# Side-chain requirements of a minibinder against Ring protein 4/5

The site on Ring protein 4/5 mixes aromatic and aliphatic side chains with amides, charges and exposed backbone. A binder has to cover the nonpolar surface while compensating the polar groups for the water it displaces.

Target sequence: MNVNEFSNEFDVLYNNIMSNAAPGLNEYEKSVLLTKAQEEIVKNYFEPAGNKYGKGLDDSPKRQIDFSELIKVGEGVLNTSAPTITFDKRAKVYDLPADLFLVINEAVDTNAGTKQIVPISYSDYTRLMSRPYKEPVKYQAWRIITTSINNISVELIVNSNETITDYKVRYIRRPAPIITTNLSSEYGDVTINGVSTVSECELNPIIHSEILQRAVELAKAAYQGDLQASVELGQRSE

Starting binder, a helical protein of 78 residues: PNWYELERIMIEFLVKYGEKFTEKEFKRLNKLLFMPPTEEVFDEMVEIFKNFLKREYGIEIKSKDDLFKQLVKILKEN

Structure prediction before any mutation:
Amino acid sequence: MNVNEFSNEFDVLYNNIMSNAAPGLNEYEKSVLLTKAQEEIVKNYFEPAGNKYGKGLDDSPKRQIDFSELIKVGEGVLNTSAPTITFDKRAKVYDLPADLFLVINEAVDTNAGTKQIVPISYSDYTRLMSRPYKEPVKYQAWRIITTSINNISVELIVNSNETITDYKVRYIRRPAPIITTNLSSEYGDVTINGVSTVSECELNPIIHSEILQRAVELAKAAYQGDLQASVELGQRSE
Amino acid sequence: PNWYELERIMIEFLVKYGEKFTEKEFKRLNKLLFMPPTEEVFDEMVEIFKNFLKREYGIEIKSKDDLFKQLVKILKEN
């Protein structure tokens, strides 16, 4: 399905579902919703929200669609300009790849070998530091997710006698956005995921109709949410 | 078959129970997870987990589907 077909079929489905009661959407709005729908479908494939453990291995046609082209291995880039946690001078901050959408797995190496990564929050860190033994055990590294200005980052804390030598991540990259028109010529300085030009769907055509249907559902939910908020405000003013 | 769901459960298990693996097992599993996802790579990970479950839990694994179910069961208990 090309972007013109996405745009036209979106309008047909949206008008039918809304019985022409809602205003039509412009190409920017449709492109945002198509891109969001694509990202949700990819996320649900890799991280199913409702049934994490399922009934076992599933060989349905949808699960047999190969998303392996989205899988990448990236090196964490040591961030020397970001502040570290002031209470732990062993912490190092690594910036994750800019195209990272979902983490599959991660690995940290030290001068003493590969460590088990223990995900912790900042609150977990403060609780751990309240105890007599205030560092990770030799086979473990503590990992805290943080945000730098432009990237998702991690803080890594290892045993005091060890030095982190490498951090790498296996991840799902963000798929190219679905953009139905040239945004810069039609809408000025507007981008979707940093892209302003026409952008076709790169995913397997088998899922294009599902992307389209989900995008229309998002549009319907947004319209109905706005209507419900207006009714609630009116009731409260009485 | 799509084995991504089994791989996801293996990764979660390594995060939670990594200390129960031998150093050799743990290092090898982490290396395999970064290799191209061939059937041979995946089968080696499965064999390591089968040996681990026999050693640590006394569980004999008959198939990849059985492995998935047993790992999920252990994860849910804790």

All structures and effects on binding are computed estimates, presumably reasonable but not measured. Each design is made from, and compared with, the best one so far, called the reference. Residues belong to the binder unless marked as the target's.

Design 1. L33N is predicted to be strongly affinity-reducing. L33, in helix 2, only grazes target N105 and R170, yet with asparagine there the binder has no reliable placement. Such light contacts do not explain so large a loss. The starting binder remains the reference.

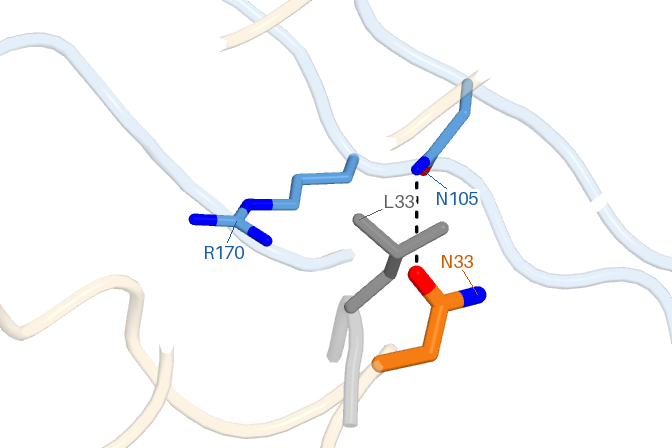
L33N near target N105 and R170, with the old side chain gray, the new one orange and target residues blue. The close-ups each come from a single predicted structure, whose polar contacts are dashed; some don't hold up in repeat predictions, and the text doesn't count them.

Design 2. Against the reference, L75V is computed to be about equivalent. The shorter side chain in helix 4 loses contact with target Y53, as does K76, while Y4 gains packing against target Y45 and I71. The leucine contact appears dispensable or compensated. The edit is not kept.

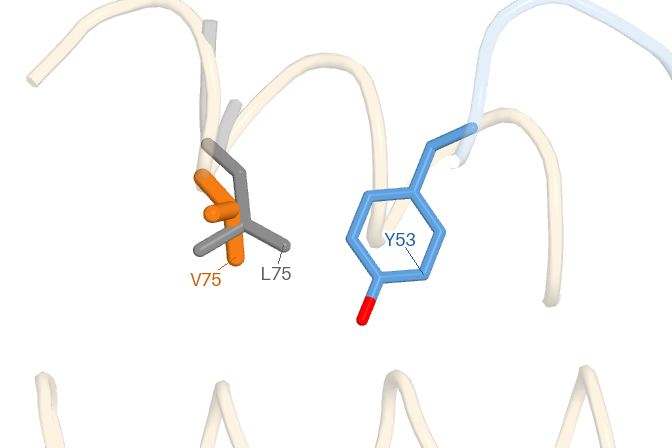
L75V beside target Y53.

Design 3. In the variant with L14F and F26Y, modelled binding is stronger than in the reference. In helix 1, F14 rests against target Q116, which leucine only brushed. In helix 2, F26 lay against target T114, K115 and Q116. Y26 trades the K115 contact for target Y139 and adds hydrogen bonds to target Q116 and the T114 backbone. N30 also gains a hydrogen bond to target Q116. A ring bearing a hydroxyl plausibly suits this polar strand, although the two edits cannot be credited separately. Both are carried forward.

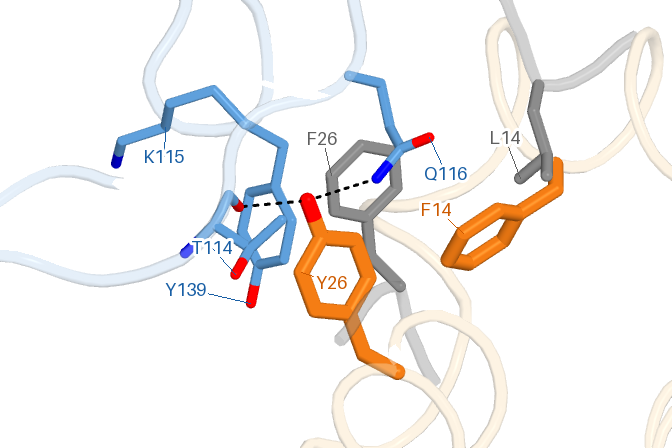
F26Y and L14F with target T114, K115, Q116 and Y139.

Design 4. Together, E7D, R8Q, F14L and V15P are predicted to weaken binding greatly. In the reference, E7 forms a salt bridge with target R170, R8 bonds to the target K52 backbone, and F14 and V15 touch target Q116. The V15 backbone also bonds to target Q140. The variant has no dependable bound structure. Proline may distort helix 1, but any of the four edits could contribute, and none is kept.

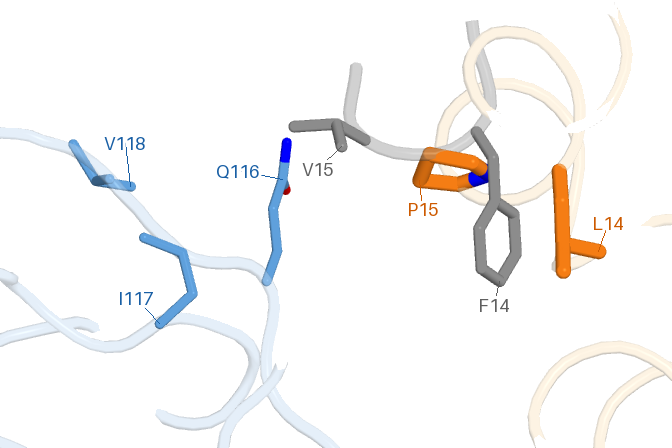
V15P and F14L with target Q116, I117 and V118.

Design 5. With Y4F, K16L, N30T and F49H, the binder is expected to grip the target better. Without its hydroxyl, the ring at position 4 shifts from target Y45 to target F46 and I104, nonpolar partners that may suit phenylalanine. T30 preserves the packing against target T114 and the hydrogen bond to target Q116. Position 16 still only skims target Q140, and position 49 has no lasting contact before or after. F68 leaves target G56 and L57. No single edit is isolated, and all four enter the reference.

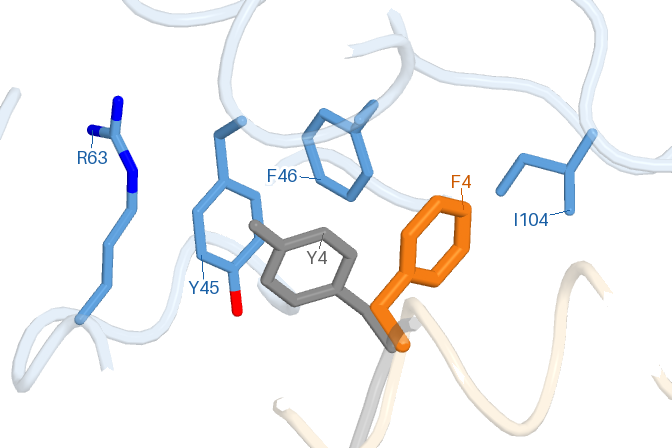
Y4F among target Y45, F46, R63 and I104.

Design 6. For L33N on this new reference, the predicted outcome is a gain of affinity. Leucine's glancing contacts with target N105 and R170 give way to a hydrogen bond from the N33 backbone to target N105. Because the bond uses the backbone, the benefit may come from a small adjustment in how helix 2 sits. The contrast with design 1 suggests that the effect depends on the edits acquired since. N33 is carried forward.

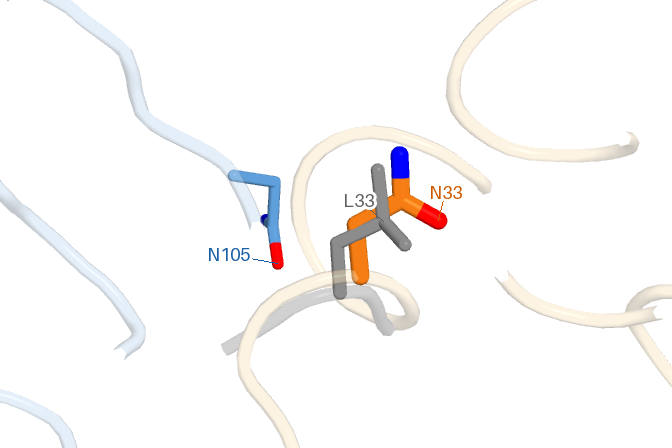
L33N beside target N105.

Design 7. The pair E7A and F14Y is predicted to be sharply affinity-reducing. Alanine cannot maintain the salt bridge to target R170, and tyrosine adds a hydroxyl to the ring lying against target Q116. No convincing complex emerges. Either the lost charge or a poorly accommodated hydroxyl could be responsible, and the reference stands.

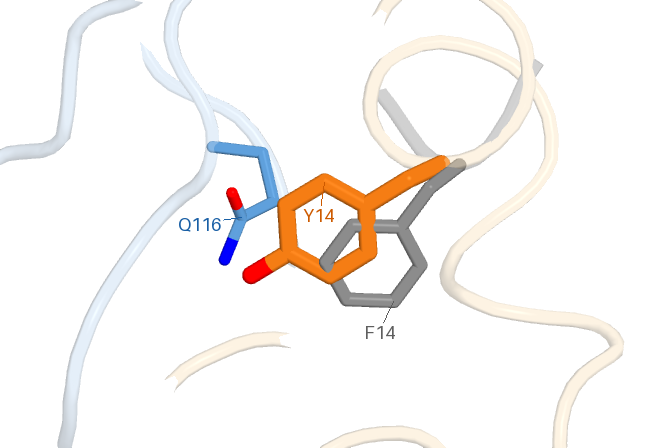
F14Y overlaid on the reference pose, beside target Q116.

Design 8. Relative to the reference, I11S is computed to be far worse. I11, in helix 1, packs against target N105, whereas serine hydrogen-bonds to it. N33 loses its backbone bond to that residue, and both N33 and F34 now pack against it. The new polar contact apparently cannot make up for the lost nonpolar bulk and the displaced bond. I11 stays.

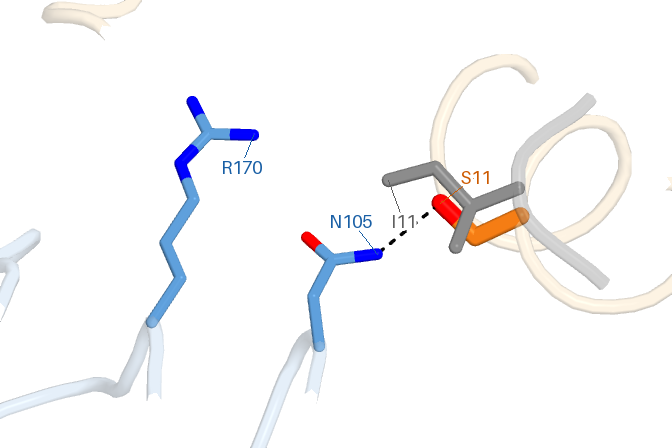
I11S with target N105 and R170.

Design 9. In the variant with F4K and L16Y, modelled binding is much weaker than in the reference. F4 sits against target Y45 and F46 in the reference, while L16 hardly reaches target Q140. After the edits, the binder's position is uncertain. Placing a charge at the aromatic patch seems the likelier cause, though it is not tested alone. Both edits are dropped.

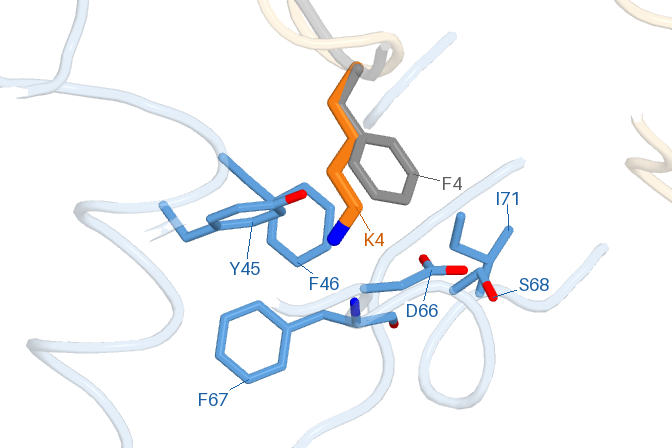
F4K overlaid on the reference pose, with target Y45, F46, D66, F67, S68 and I71.

Design 10. Y26L is predicted to weaken binding severely. In the reference, Y26 hydrogen-bonds to target Q116 and to the backbones of target T114 and Y139, while packing against target Q116 and Y139. Leucine offers neither a ring nor a hydroxyl, and the variant finds no well-defined placement. This single edit suggests that Y26 is an anchor, and the tyrosine stays.

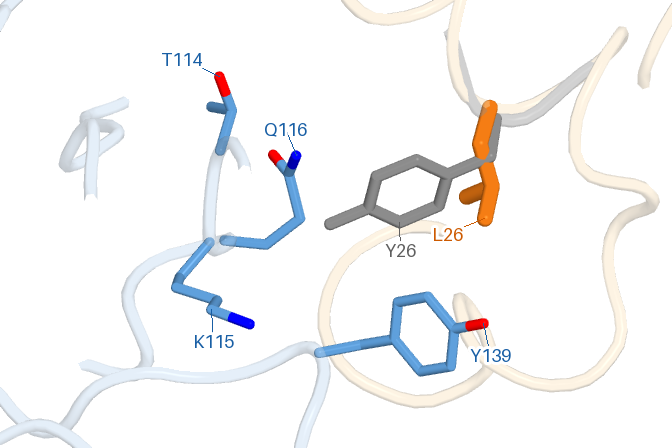
Y26L overlaid on the reference pose, with target T114, K115, Q116 and Y139.

Design 11. With Y26A and N33L, the binder is expected to hold the target far less well. Alanine removes the side chain that engages target T114, Q116 and Y139, and leucine reverses the edit that brought the backbone bond to target N105. The complex cannot be modelled with confidence. Designs 6 and 10 suggest that both edits contribute, and neither is kept.

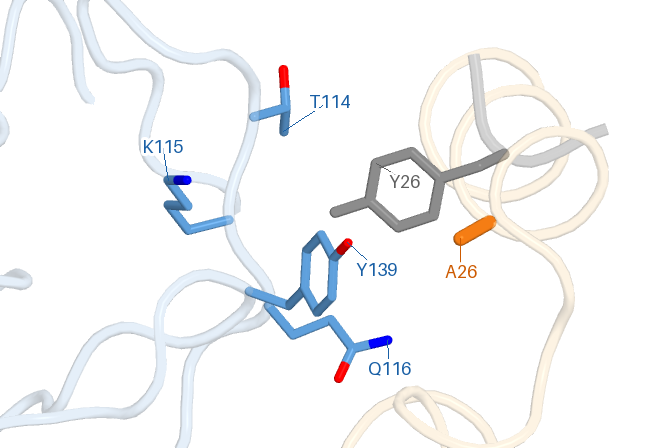
Y26A with target T114, K115, Q116 and Y139.

Design 12. For E7D with V72S, the predicted outcome is a loss of affinity. D7 retains the salt bridge to target R170, but S72, in helix 4, gives up valine's packing against target Y53. F34 gains a contact with target N105. The loss may reflect reduced nonpolar cover of the target tyrosine, poorer geometry with the shorter acid, or both. The reference is unchanged.

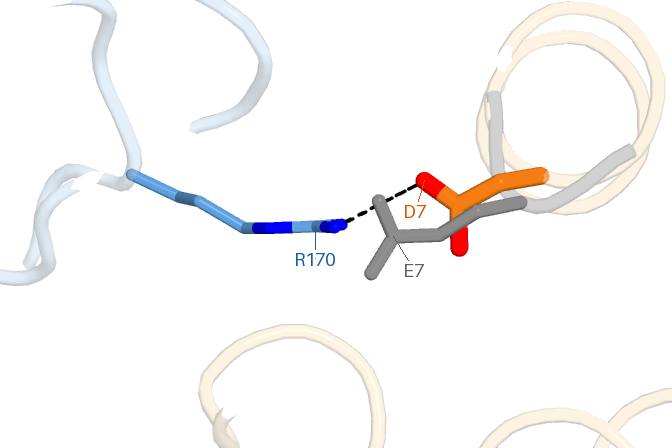
E7D beside target R170.

Design 13. The combination of E12Q and V15F is predicted to be strongly affinity-reducing. Glutamine removes the charge that pairs with target K52. Phenylalanine adds bulk where V15 fits against target Q116 and bonds through its backbone to target Q140. No trustworthy bound arrangement results, perhaps because of crowding or the missing salt bridge. Both edits are discarded.

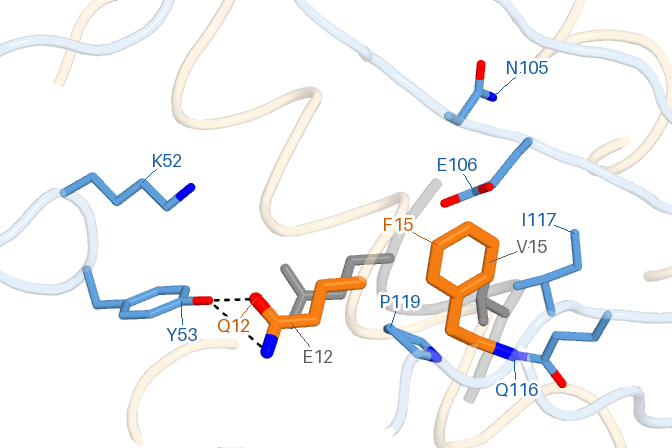
V15F and E12Q with target residues including K52, Y53, Q116 and P119.

Design 14. Compared with the reference, a design carrying E5F, R8V, V15F and Y26W is computed to be far worse. E5 has only marginal contact with target L57, while R8 bonds to the target F46 backbone in the current reference. Valine's side chain cannot make that bond, and larger residues at 15 and 26 may crowd target Q116. With the binding mode unresolved, the causes cannot be separated. None of the edits is kept.

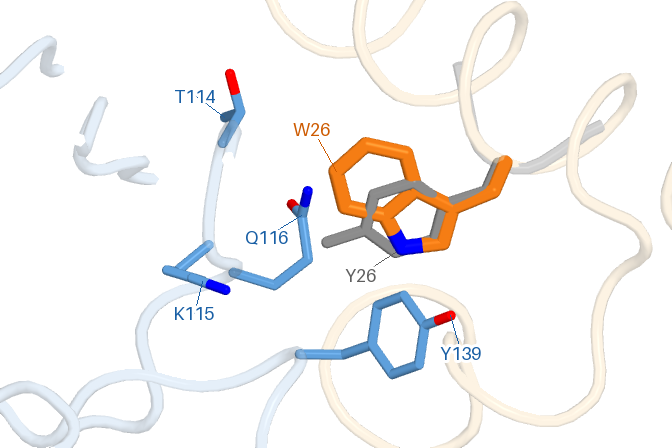
Y26W overlaid on the reference pose, with target T114, K115, Q116 and Y139.

Design 15. R8Q and Y26V together are predicted to weaken binding. Q8 loses the bond to the target F46 backbone and only brushes target I104 and R170. V26 makes no persistent contact, so the tyrosine's bonds and packing disappear. These losses plausibly account for the decline, but the contacts do not explain why it is milder than with Y26L. The reference stands.

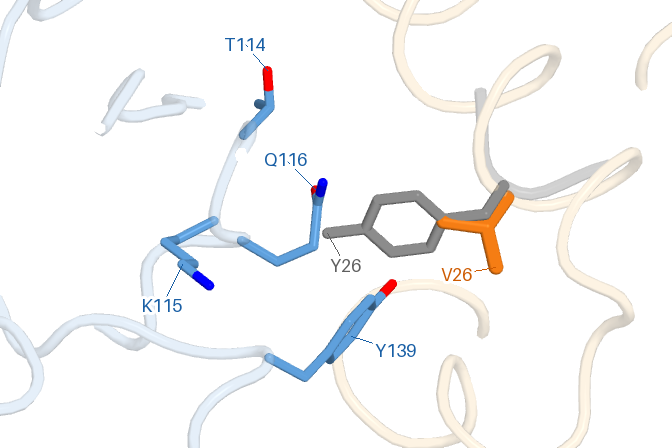
Y26V with target T114, K115, Q116 and Y139.

The best overall is design 6, which carries Y4F, L14F, K16L, F26Y, N30T, L33N and F49H. It is predicted to bind far better than the starting binder, and its interface is modelled with confidence.

Final sequence: PNWFELERIMIEFFVLYGEKFTEKEYKRLTKLNFMPPTEEVFDEMVEIHKNFLKREYGIEIKSKDDLFKQLVKILKEN

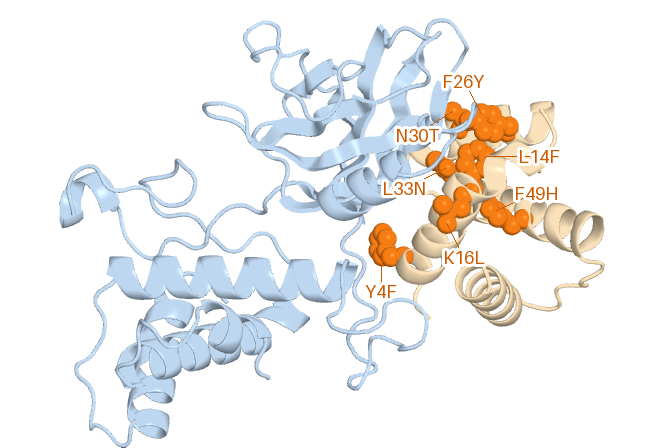
The whole final complex, with the target pale blue, the binder pale orange and side chains that differ from the start as orange spheres.

The predictions favor a binder that surrounds target Q116 with both packing and hydrogen bonds: tyrosine at 26, supported by F14, a compact V15 and T30. At target N105, they favor nonpolar I11 and, once the other retained edits are present, N33. Nonpolar side chains also cover the target's aromatics, with F4 against target Y45 and F46, and I9 and V72 against target Y53. Acids at 7 and 12 pair with target R170 and K52, and R8 bonds to target backbone. F34 packs broadly across the target's strands, although neither it nor I9 is varied. Position 75 tolerates a shorter side chain.

The clearest changes to avoid, according to the predictions, are leucine at 26 and serine at 11. Evidence from combined edits also argues, less firmly, against other replacements of Y26, lysine at 4, tyrosine at 14, proline or a large ring at 15, serine at 72, and removal of the charges at 7, 8 and 12.